The target was mouse resistin-like alpha.

Target sequence: DETIEIIVENKVKELLANPANYPSTVTKTLSCTSVKTMNRWASCPAGMTATGCACGFACGSWEIQSGDTCNCLCLLVDWTTARCCQLS

Starting minibinder sequence: SPPIRRYEFLFTAEDEGGNIIYITILLEIQGKNALITITVKEGDLTLFTEEVVRRFESYEDVADVILRDAKRLLRARAN

Predicted complex (target, then binder):
């Protein structure tokens, strides 16, 4: 009887010492927000990636710098919106 | 009739996502028969409760069943 307690305790502790035996149930989700400025530049908050840009004055020319910053490239641009996302 | 011996075990673990897992094992032994009840909880939610009856020759046999079934239930959480 004493030995069953020790055997079970040791075996289960060994099982739980390896996290592969209880994998996380956490599902990563994509969380997104938009950042708008009233000029040609819009930057995402730290830790987020720009996934796309929108530009005013019907500007369809833009680029993403450093992975987090929208730059609207047209001569006249009155606003820029960055779509920013992260996995969480 | 042979006496019934009862054992209760409580274990906790934290997975990589920060979820706290509780494992309760109730073991009732009478002669060479074991009734094994394993309950797995996450927070206040009971995920699984399983009962199995096994005839055994050694205490290692009982512990091996417990280990096998606990592992299966813990991995089933993720699927």
């Amino acid at each position: 009887d004493e030995t069953i307690e020790i055997i079970v305790e040791n075996k289960v502790k060994e099982l739980l010492a390896n996290p592969a035996n209880y994998p996380s149930t956490v599902t990563k989700t994509l969380s997104c927000t938009s950042v708008k400025t009233m000029n040609r530049w819009a930057s995402c908050p730290a830790g987020m990636t720009a996934t796309g840009c929108a530009c005013g004055f019907a500007c369809g020319s833009w680029e993403i710098q450093s992975g987090d910053t929208c730059n609207c490239l047209c001569l006249l641009v009155d606003w820029t919106t960055a779509r920013c996302c992260q996995l969480s | 009739s042979p006496p019934i011996r009862r054992y209760e075990f409580l274990f906790t673990a934290e997975d990589e996502g920060g979820n706290i897992i509780y494992i309760t094992i109730l073991l009732e032994i009478q002669g060479k028969n074991a009734l094994i009840t394993i309950t797995v909880k996450e927070g206040d939610l009971t995920l699984f409760t399983e009962e199995v009856v096994r005839r055994f020759e050694s205490y290692e046999d009982v512990a091996d069943v417990i280990l096998r079934d606990a592992k299966r239930l813990l991995r089933a959480r993720a699927n």

All structures and binding outcomes below are computed predictions, with no experimental measurements behind them.

## Trial 1

The starting design, the first parent, received Asp15Leu/Ile21Tyr/Leu27Met/Lys71Tyr. The original residues touched target Ser24, Tyr22, Ile4 and Leu15, respectively. With these substitutions introduced, binding was predicted to weaken greatly, and the parent was kept. The variant could not be placed reliably on the target, so the loss could not be traced to any one contact.

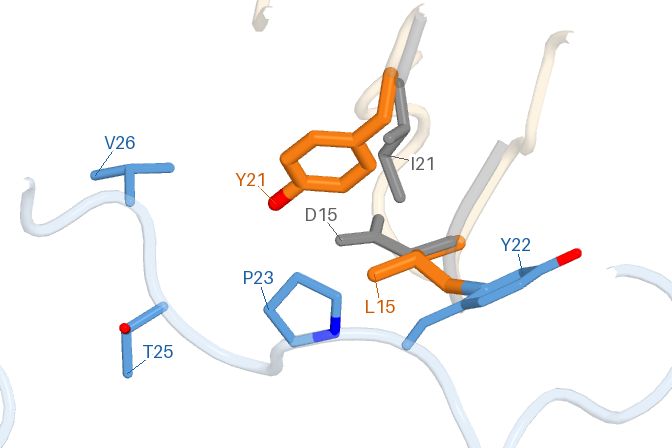
Asp15Leu/Ile21Tyr near target Tyr22, Pro23, Thr25 and Val26, with the parent overlaid on the new pose (old side chains gray, new ones orange, target residues blue). Only one of the repeated predictions is pictured each time, with dashes for its possible hydrogen bonds; the description keeps to bonds found in a majority of the models.

## Trial 2

Arg75Leu replaced a helix residue that hydrogen-bonded to target Asn21. Compared with the parent, the variant was predicted to bind about equally well, and it was not adopted. Leu75 rested against target Asn21 and Pro23, suggesting that nonpolar packing roughly compensated for the lost hydrogen bond.

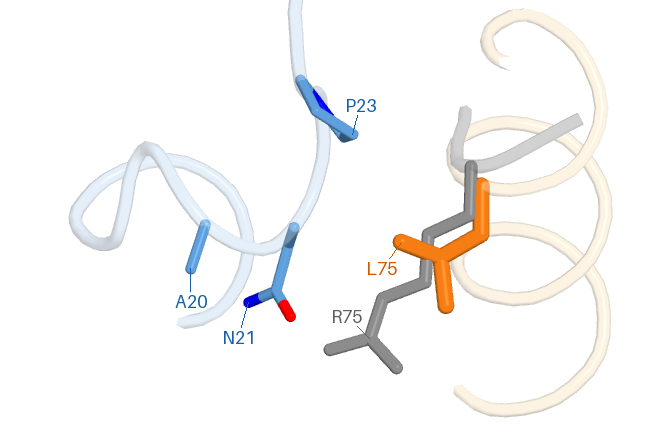
Arg75Leu with target Ala20, Asn21 and Pro23.

## Trial 3

Arg5Lys/Glu16Lys/Arg77Ser was examined next. Binder Arg5 had no stable target contact, Glu16 grazed target Pro19 and Ser24, and Arg77 hydrogen-bonded to the backbone of target Pro23. Predicted binding was sharply diminished, and the parent stood. No dependable complex emerged. Serine was probably too short to replace the arginine's hydrogen bond, although the charge reversal at binder position 16 may also have mattered.

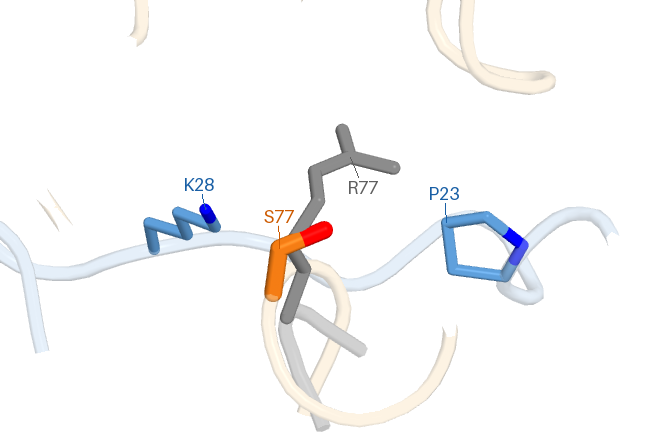
Arg77Ser with target Pro23 and Lys28, the parent superposed on the new pose.

## Trial 4

Asp15Phe/Tyr59Asn/Lys71Leu/Arg75Thr altered residues that contacted target Ser24, Ile4, Leu15 and Asn21, respectively. Modelling suggested that the set loosened binding considerably, and it was discarded. The binder's position became uncertain. One possible cause was the exchange of an aromatic ring for a small polar amide beside the hydrophobic target Ile4, but that change was not tested alone.

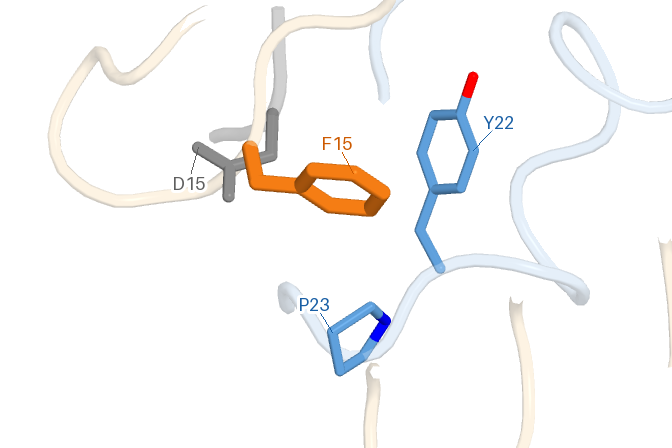
Asp15Phe with target Tyr22 and Pro23, the parent superposed on the new pose.

## Trial 5

Phe9Arg/Tyr59Arg/Glu60Trp changed the first strand and the helix. Binder Phe9 lay against target Glu5 and Val8, Tyr59 covered target Ile4, and Glu60 formed a salt bridge with target Lys11. Binding was expected to fall far below that of the parent, which was retained. No reliable arrangement was found. Burying charge is costly, so arginines probably suited the nonpolar target Ile4 and Val8 poorly, and tryptophan could not form a salt bridge.

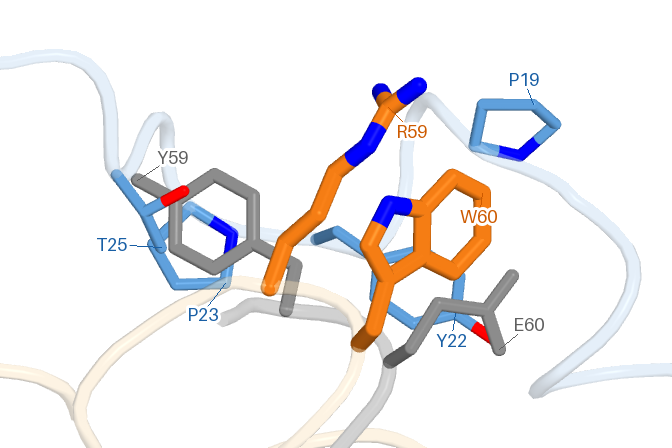
Tyr59Arg/Glu60Trp with target Pro19, Tyr22, Pro23 and Thr25, the parent superposed on the new pose.

## Trial 6

Ala13Pro/Gly17Ala/Ile29Leu/Leu67Ala spanned a loop, the second strand and the helix. Binder Ala13 touched target Leu16 and Tyr22, and the Gly17 backbone hydrogen-bonded to target Ser24. Binder Ile29 had no persistent contact, while Leu67 met target Lys11 and Leu15. The substitutions left the predicted hold on the target tighter, and the variant became the parent.

Pro13 and Ala17 preserved their predecessors' contacts, Leu29 brushed target Ile4, and Ala67 reached only target Lys11. Binder Glu16, Tyr59 and Ala63 gained packing with target Pro19, Ile7 and Val8, respectively. Adding proline and removing glycine both restrict a backbone, so the loop may have been steadied in its bound shape, although no substitution could be credited individually.

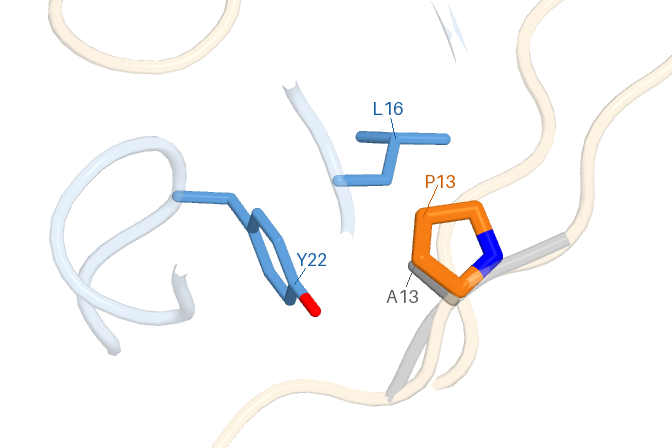
Ala13Pro with target Leu16 and Tyr22.

## Trial 7

Arg77Leu replaced the helix side chain that hydrogen-bonded to the backbone of target Pro23. On its introduction, binding was predicted to weaken, and the parent was kept. Leu77 only skimmed target Pro23. Binder Asn79 gained contacts with target Ser24 and Thr25, but binder Pro13 and Asp15 both lost their packing against target Tyr22. The hydrogen bond, which a leucine side chain cannot donate, may have held the target loop against the binder loop.

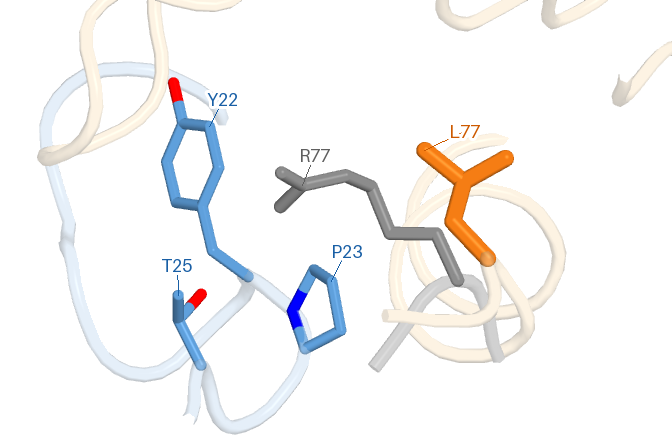
Arg77Leu with target Tyr22, Pro23 and Thr25.

## Trial 8

Glu51Gln/Ala70Leu/Arg75Ile combined strand and helix changes. Binder Glu51 had no stable target contact, Ala70 scarcely reached target Leu15, and Arg75 in this parent hydrogen-bonded to the backbone of target Ala20. The variant was predicted to bind slightly better than the parent and replaced it.

Leu70 packed against target Leu15, Ile75 met target Asn21 and Pro23, and Gln51 remained unengaged. Fuller hydrophobic coverage of target Leu15 was a plausible explanation, since a similar change at binder position 75 had been neutral in trial 2, but the effects were not separated.

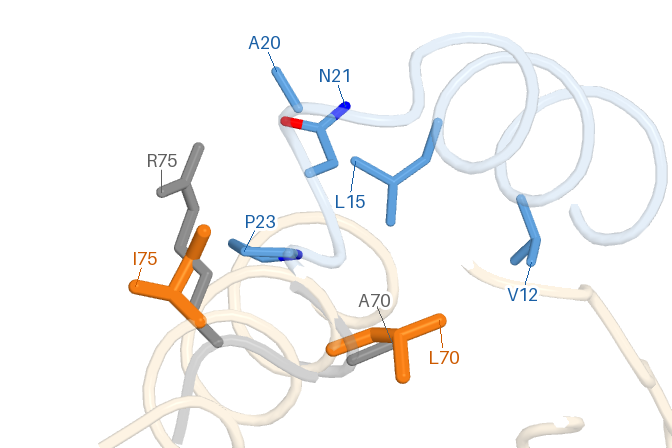
Ala70Leu/Arg75Ile with target Val12, Leu15, Ala20, Asn21 and Pro23.

## Trial 9

This trial examined Glu8Lys, at a first-strand position without lasting target contact. Predicted binding was essentially unaffected, and the substitution was not retained. Lys8 likewise stayed off the target. Binder Lys71 gained a hydrogen bond to target Asn21, and binder Glu60 no longer sat near the like-charged target Glu2, but these shifts brought no evident benefit.

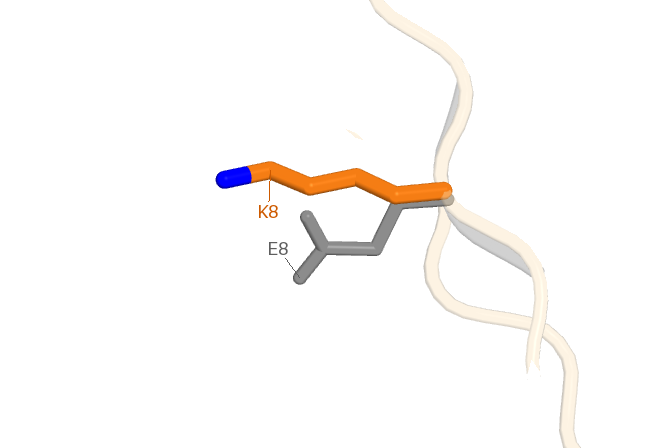
Glu8Lys, with no target residue near enough to be drawn.

## Trial 10

Glu16Ser shortened a loop residue that leaned on target Pro19. The modelled complex suggested little change in binding, so the parent stood. Ser16 hydrogen-bonded to target Ser24 instead, apparently exchanging one peripheral contact for another of similar value.

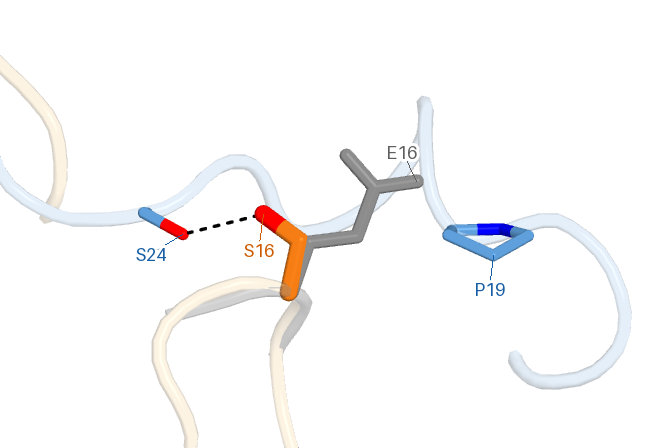
Glu16Ser with target Pro19 and Ser24.

## Trial 11

Ile23Leu/Glu42Asn/Leu74Gln/Ala78Phe followed. Binder Ile23, Leu74 and Ala78 sat against target Leu16, Tyr22 and Pro23, respectively, and Glu42 lightly touched target Thr25. Binding was expected to decrease steeply relative to the parent, and the variant was dropped. Its placement was too uncertain to assign contacts. Glutamine may have been too polar a partner for target Tyr22, or phenylalanine too large for the space beside target Pro23.

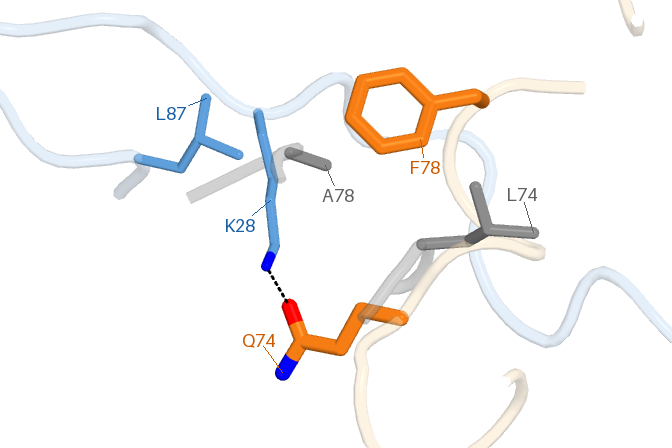
Leu74Gln/Ala78Phe with target Lys28 and Leu87, the parent superposed on the new pose.

## Trial 12

Phe9Ile/Leu27Trp/Tyr59Phe reshaped the surface facing the start of the target helix. Binder Phe9 touched target Glu5 and Val8, Leu27 touched target Ile4, and Tyr59 touched target Ile4 and Ile7. The set left the predicted hold slightly looser and was not carried forward.

Ile9 contacted target Glu9 instead, Trp27 spread over target Ile4, Glu5 and Val8, and Phe59 kept the tyrosine's partners. Tryptophan thus took over surface vacated by phenylalanine, perhaps limiting the loss. Further packing appeared against target Ile4 and Val12, so the contacts did not readily explain the decline.

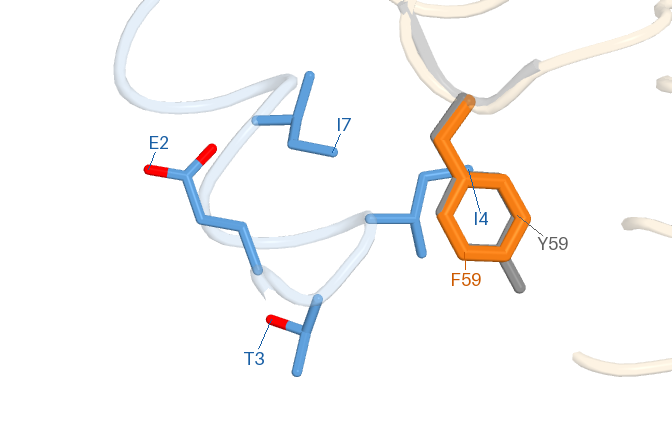
Tyr59Phe with target Glu2, Thr3, Ile4 and Ile7.

## Trial 13

Ala17Gly/Leu29Ile/Ala67Leu/Leu70Ala restored four starting residues. The Ala17 backbone bonded to target Ser24, Leu29 grazed target Ile4, and Ala67 and Leu70 lay against target Lys11 and Leu15, respectively. With these reversions, binding was predicted to weaken, and the parent was retained.

Gly17 and Ile29 kept the same contacts. Leu67 regained target Leu15 while Ala70 nearly lost it, and binder Tyr59 and Glu60 parted from target Ile7. Position 70 may have been the better site from which to cover target Leu15, although renewed loop flexibility from glycine could also have contributed.

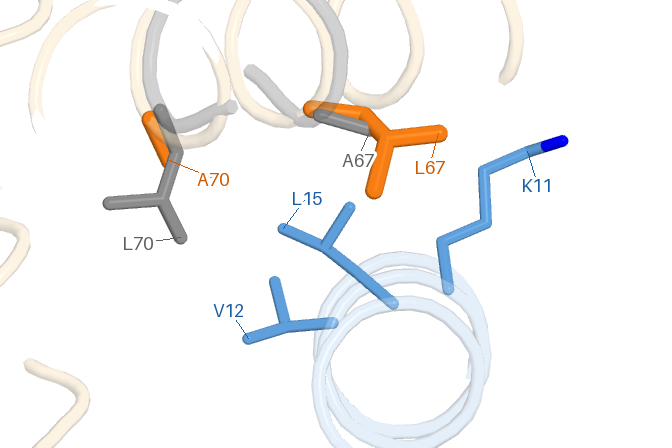
Ala67Leu/Leu70Ala with target Lys11, Val12 and Leu15.

## Trial 14

Arg77Tyr put an aromatic ring in place of the arginine bonded to the backbone of target Pro23. Against the parent, the variant was predicted to bind far worse, and it was rejected. Tyr77 packed against target Pro23 and Val26 without that hydrogen bond. The binder loop gained contacts with target Thr25, but Ala17 lost its backbone bond to target Ser24 and Asp15 left target Tyr22. As with leucine, removing the arginine seemed to disturb the alignment of the two loops.

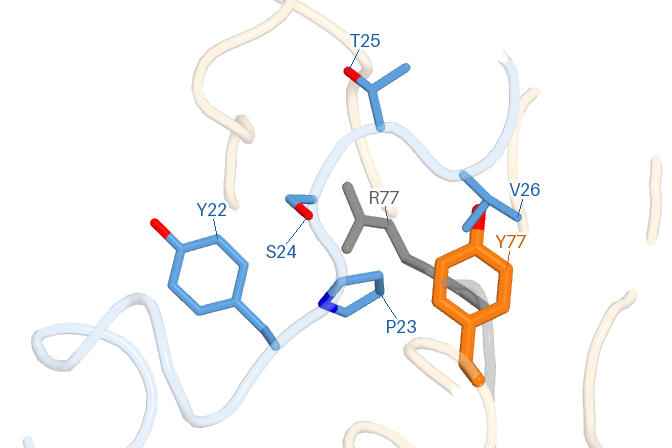
Arg77Tyr with target Tyr22, Pro23, Ser24, Thr25 and Val26.

## Trial 15

Pro3Lys/Arg6Lys/Gln30Ile/Ile66Leu was examined. Of the original residues, only Ile66 consistently touched the target, at Val8. Predicted binding was slightly diminished, and the parent stood. Leu66 still met target Val8 and the other three stayed unengaged, while binder Asp15 and Glu60 lost packing with target Tyr22 and Ile7, respectively. Leucine's different branching may have nudged the binder helix, though indirect effects of the other substitutions were also possible.

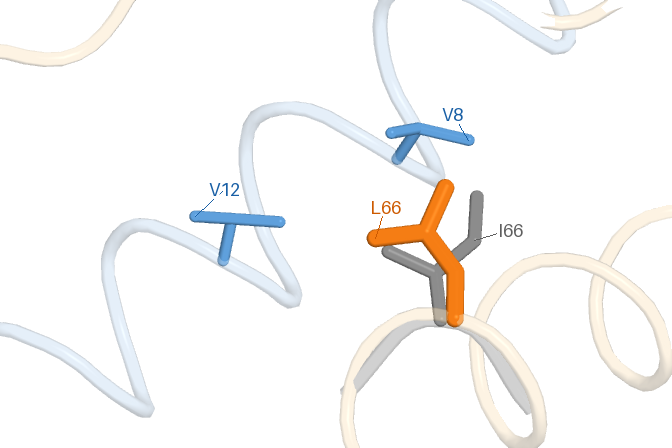
Ile66Leu with target Val8 and Val12.

## Trial 16

In Thr37Arg/Val52Glu/Ala67Leu/Asp69Asn, the only replaced residue with a stable contact was Ala67, beside target Lys11. The modelled complex indicated about the same binding, and the set was not adopted. Leu67 reached target Lys11, Val12 and Leu15, while the other new residues stayed off the target. Binder Glu60 recovered its salt bridge with target Lys11, but it and Ala63 lost target Ile7. These changes may have cancelled, and with Leu70 already covering target Leu15, another leucine perhaps added little.

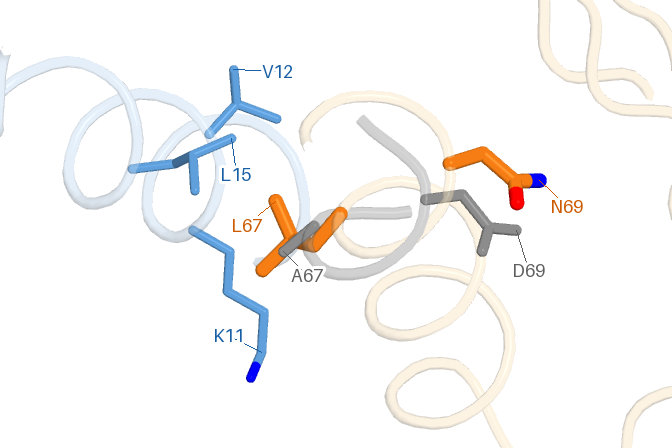
Ala67Leu/Asp69Asn with target Lys11, Val12 and Leu15.

## Trial 17

Phe11Leu/Pro13Leu/Leu70Arg changed the middle of the interface. Binder Phe11 covered target Glu9, Val12 and Leu16, Pro13 met target Leu16 and Tyr22, and Leu70 met target Leu15. Binding was expected to drop far below that of the parent, which was kept. No trustworthy complex was obtained. Loss of the aromatic ring, a freer loop and a charge beside target Leu15 were all plausible causes.

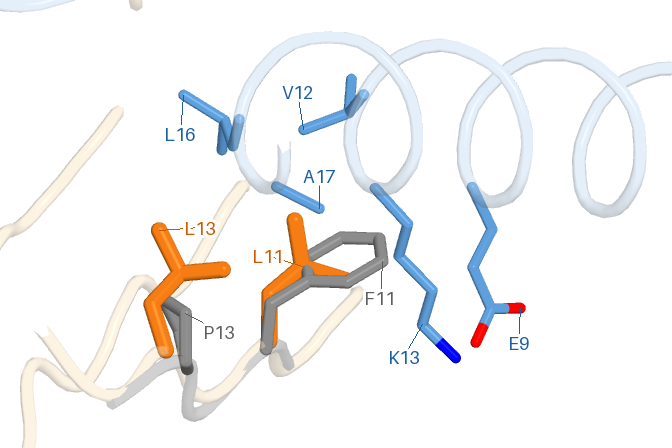
Phe11Leu/Pro13Leu with target Glu9, Val12, Lys13, Leu16 and Ala17, the parent superposed on the new pose.

## Trial 18

Val52Thr changed a fourth-strand residue with no persistent target contact. It left the predicted hold slightly tighter, and the variant became the parent. Threonine keeps valine's strand-favoring branched shape while adding a hydroxyl, but Thr52 did not engage the target either, so the contacts did not explain the gain.

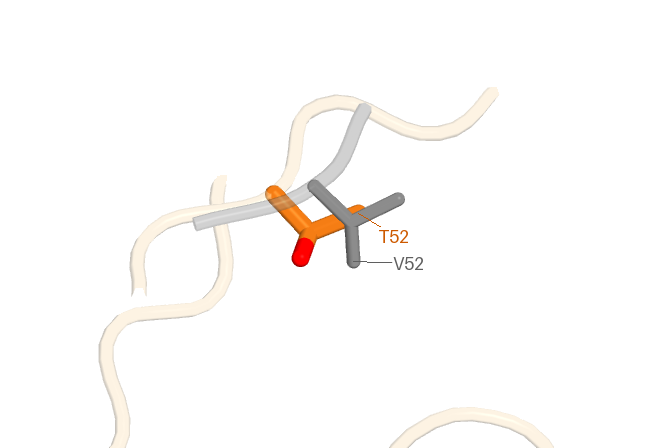
Val52Thr, with no target residue near enough to be drawn.

## Best design and target preferences

The best design was the trial 18 variant, carrying Ala13Pro/Gly17Ala/Ile29Leu/Glu51Gln/Val52Thr/Leu67Ala/Ala70Leu/Arg75Ile. It was predicted to bind far better than the starting design, with moderate confidence in the modelled interface.

Final sequence: SPPIRRYEFLFTPEDEAGNIIYITILLELQGKNALITITVKEGDLTLFTEQTVRRFESYEDVADVIARDLKRLLIARAN

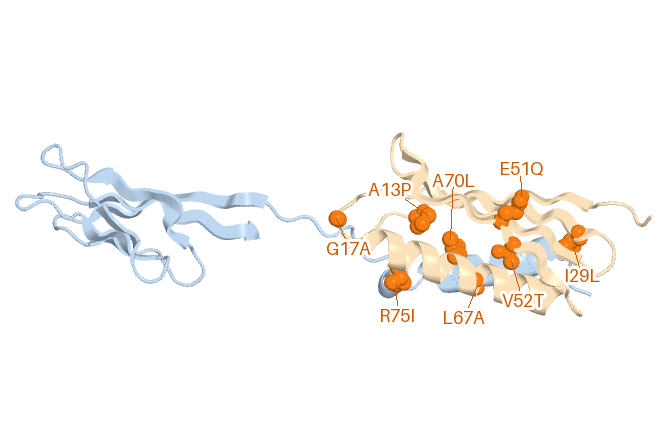
The whole final complex, with the target pale blue, the binder pale orange and side chains that differ from the start as orange spheres.

The predictions favored a largely hydrophobic face along the target helix. Binder aromatics Tyr7, Phe9, Phe11 and Tyr59, with aliphatic Ile23, Leu27, Val62, Ile66 and Leu70, covered target Ile4, Ile7, Val8, Val12, Leu15 and Leu16. The binder's acidic Asp64 paired with target Lys11. Toward target Tyr22, Pro23 and Ser24, the favored designs had a probably stiffer loop containing Pro13 and Ala17, nonpolar Ile21 and Leu74, a small Ala78 and the hydrogen-bond donor Arg77. Binder position 16 tolerated glutamate or serine, and position 75 arginine or an aliphatic residue.

The clearest change to avoid was replacing binder Arg77, since leucine and tyrosine each lowered predicted binding on their own. Less directly, from combined substitutions, the predictions disfavored charged or small polar residues at binder positions 9, 59, 70 and 74, and bulk at position 78.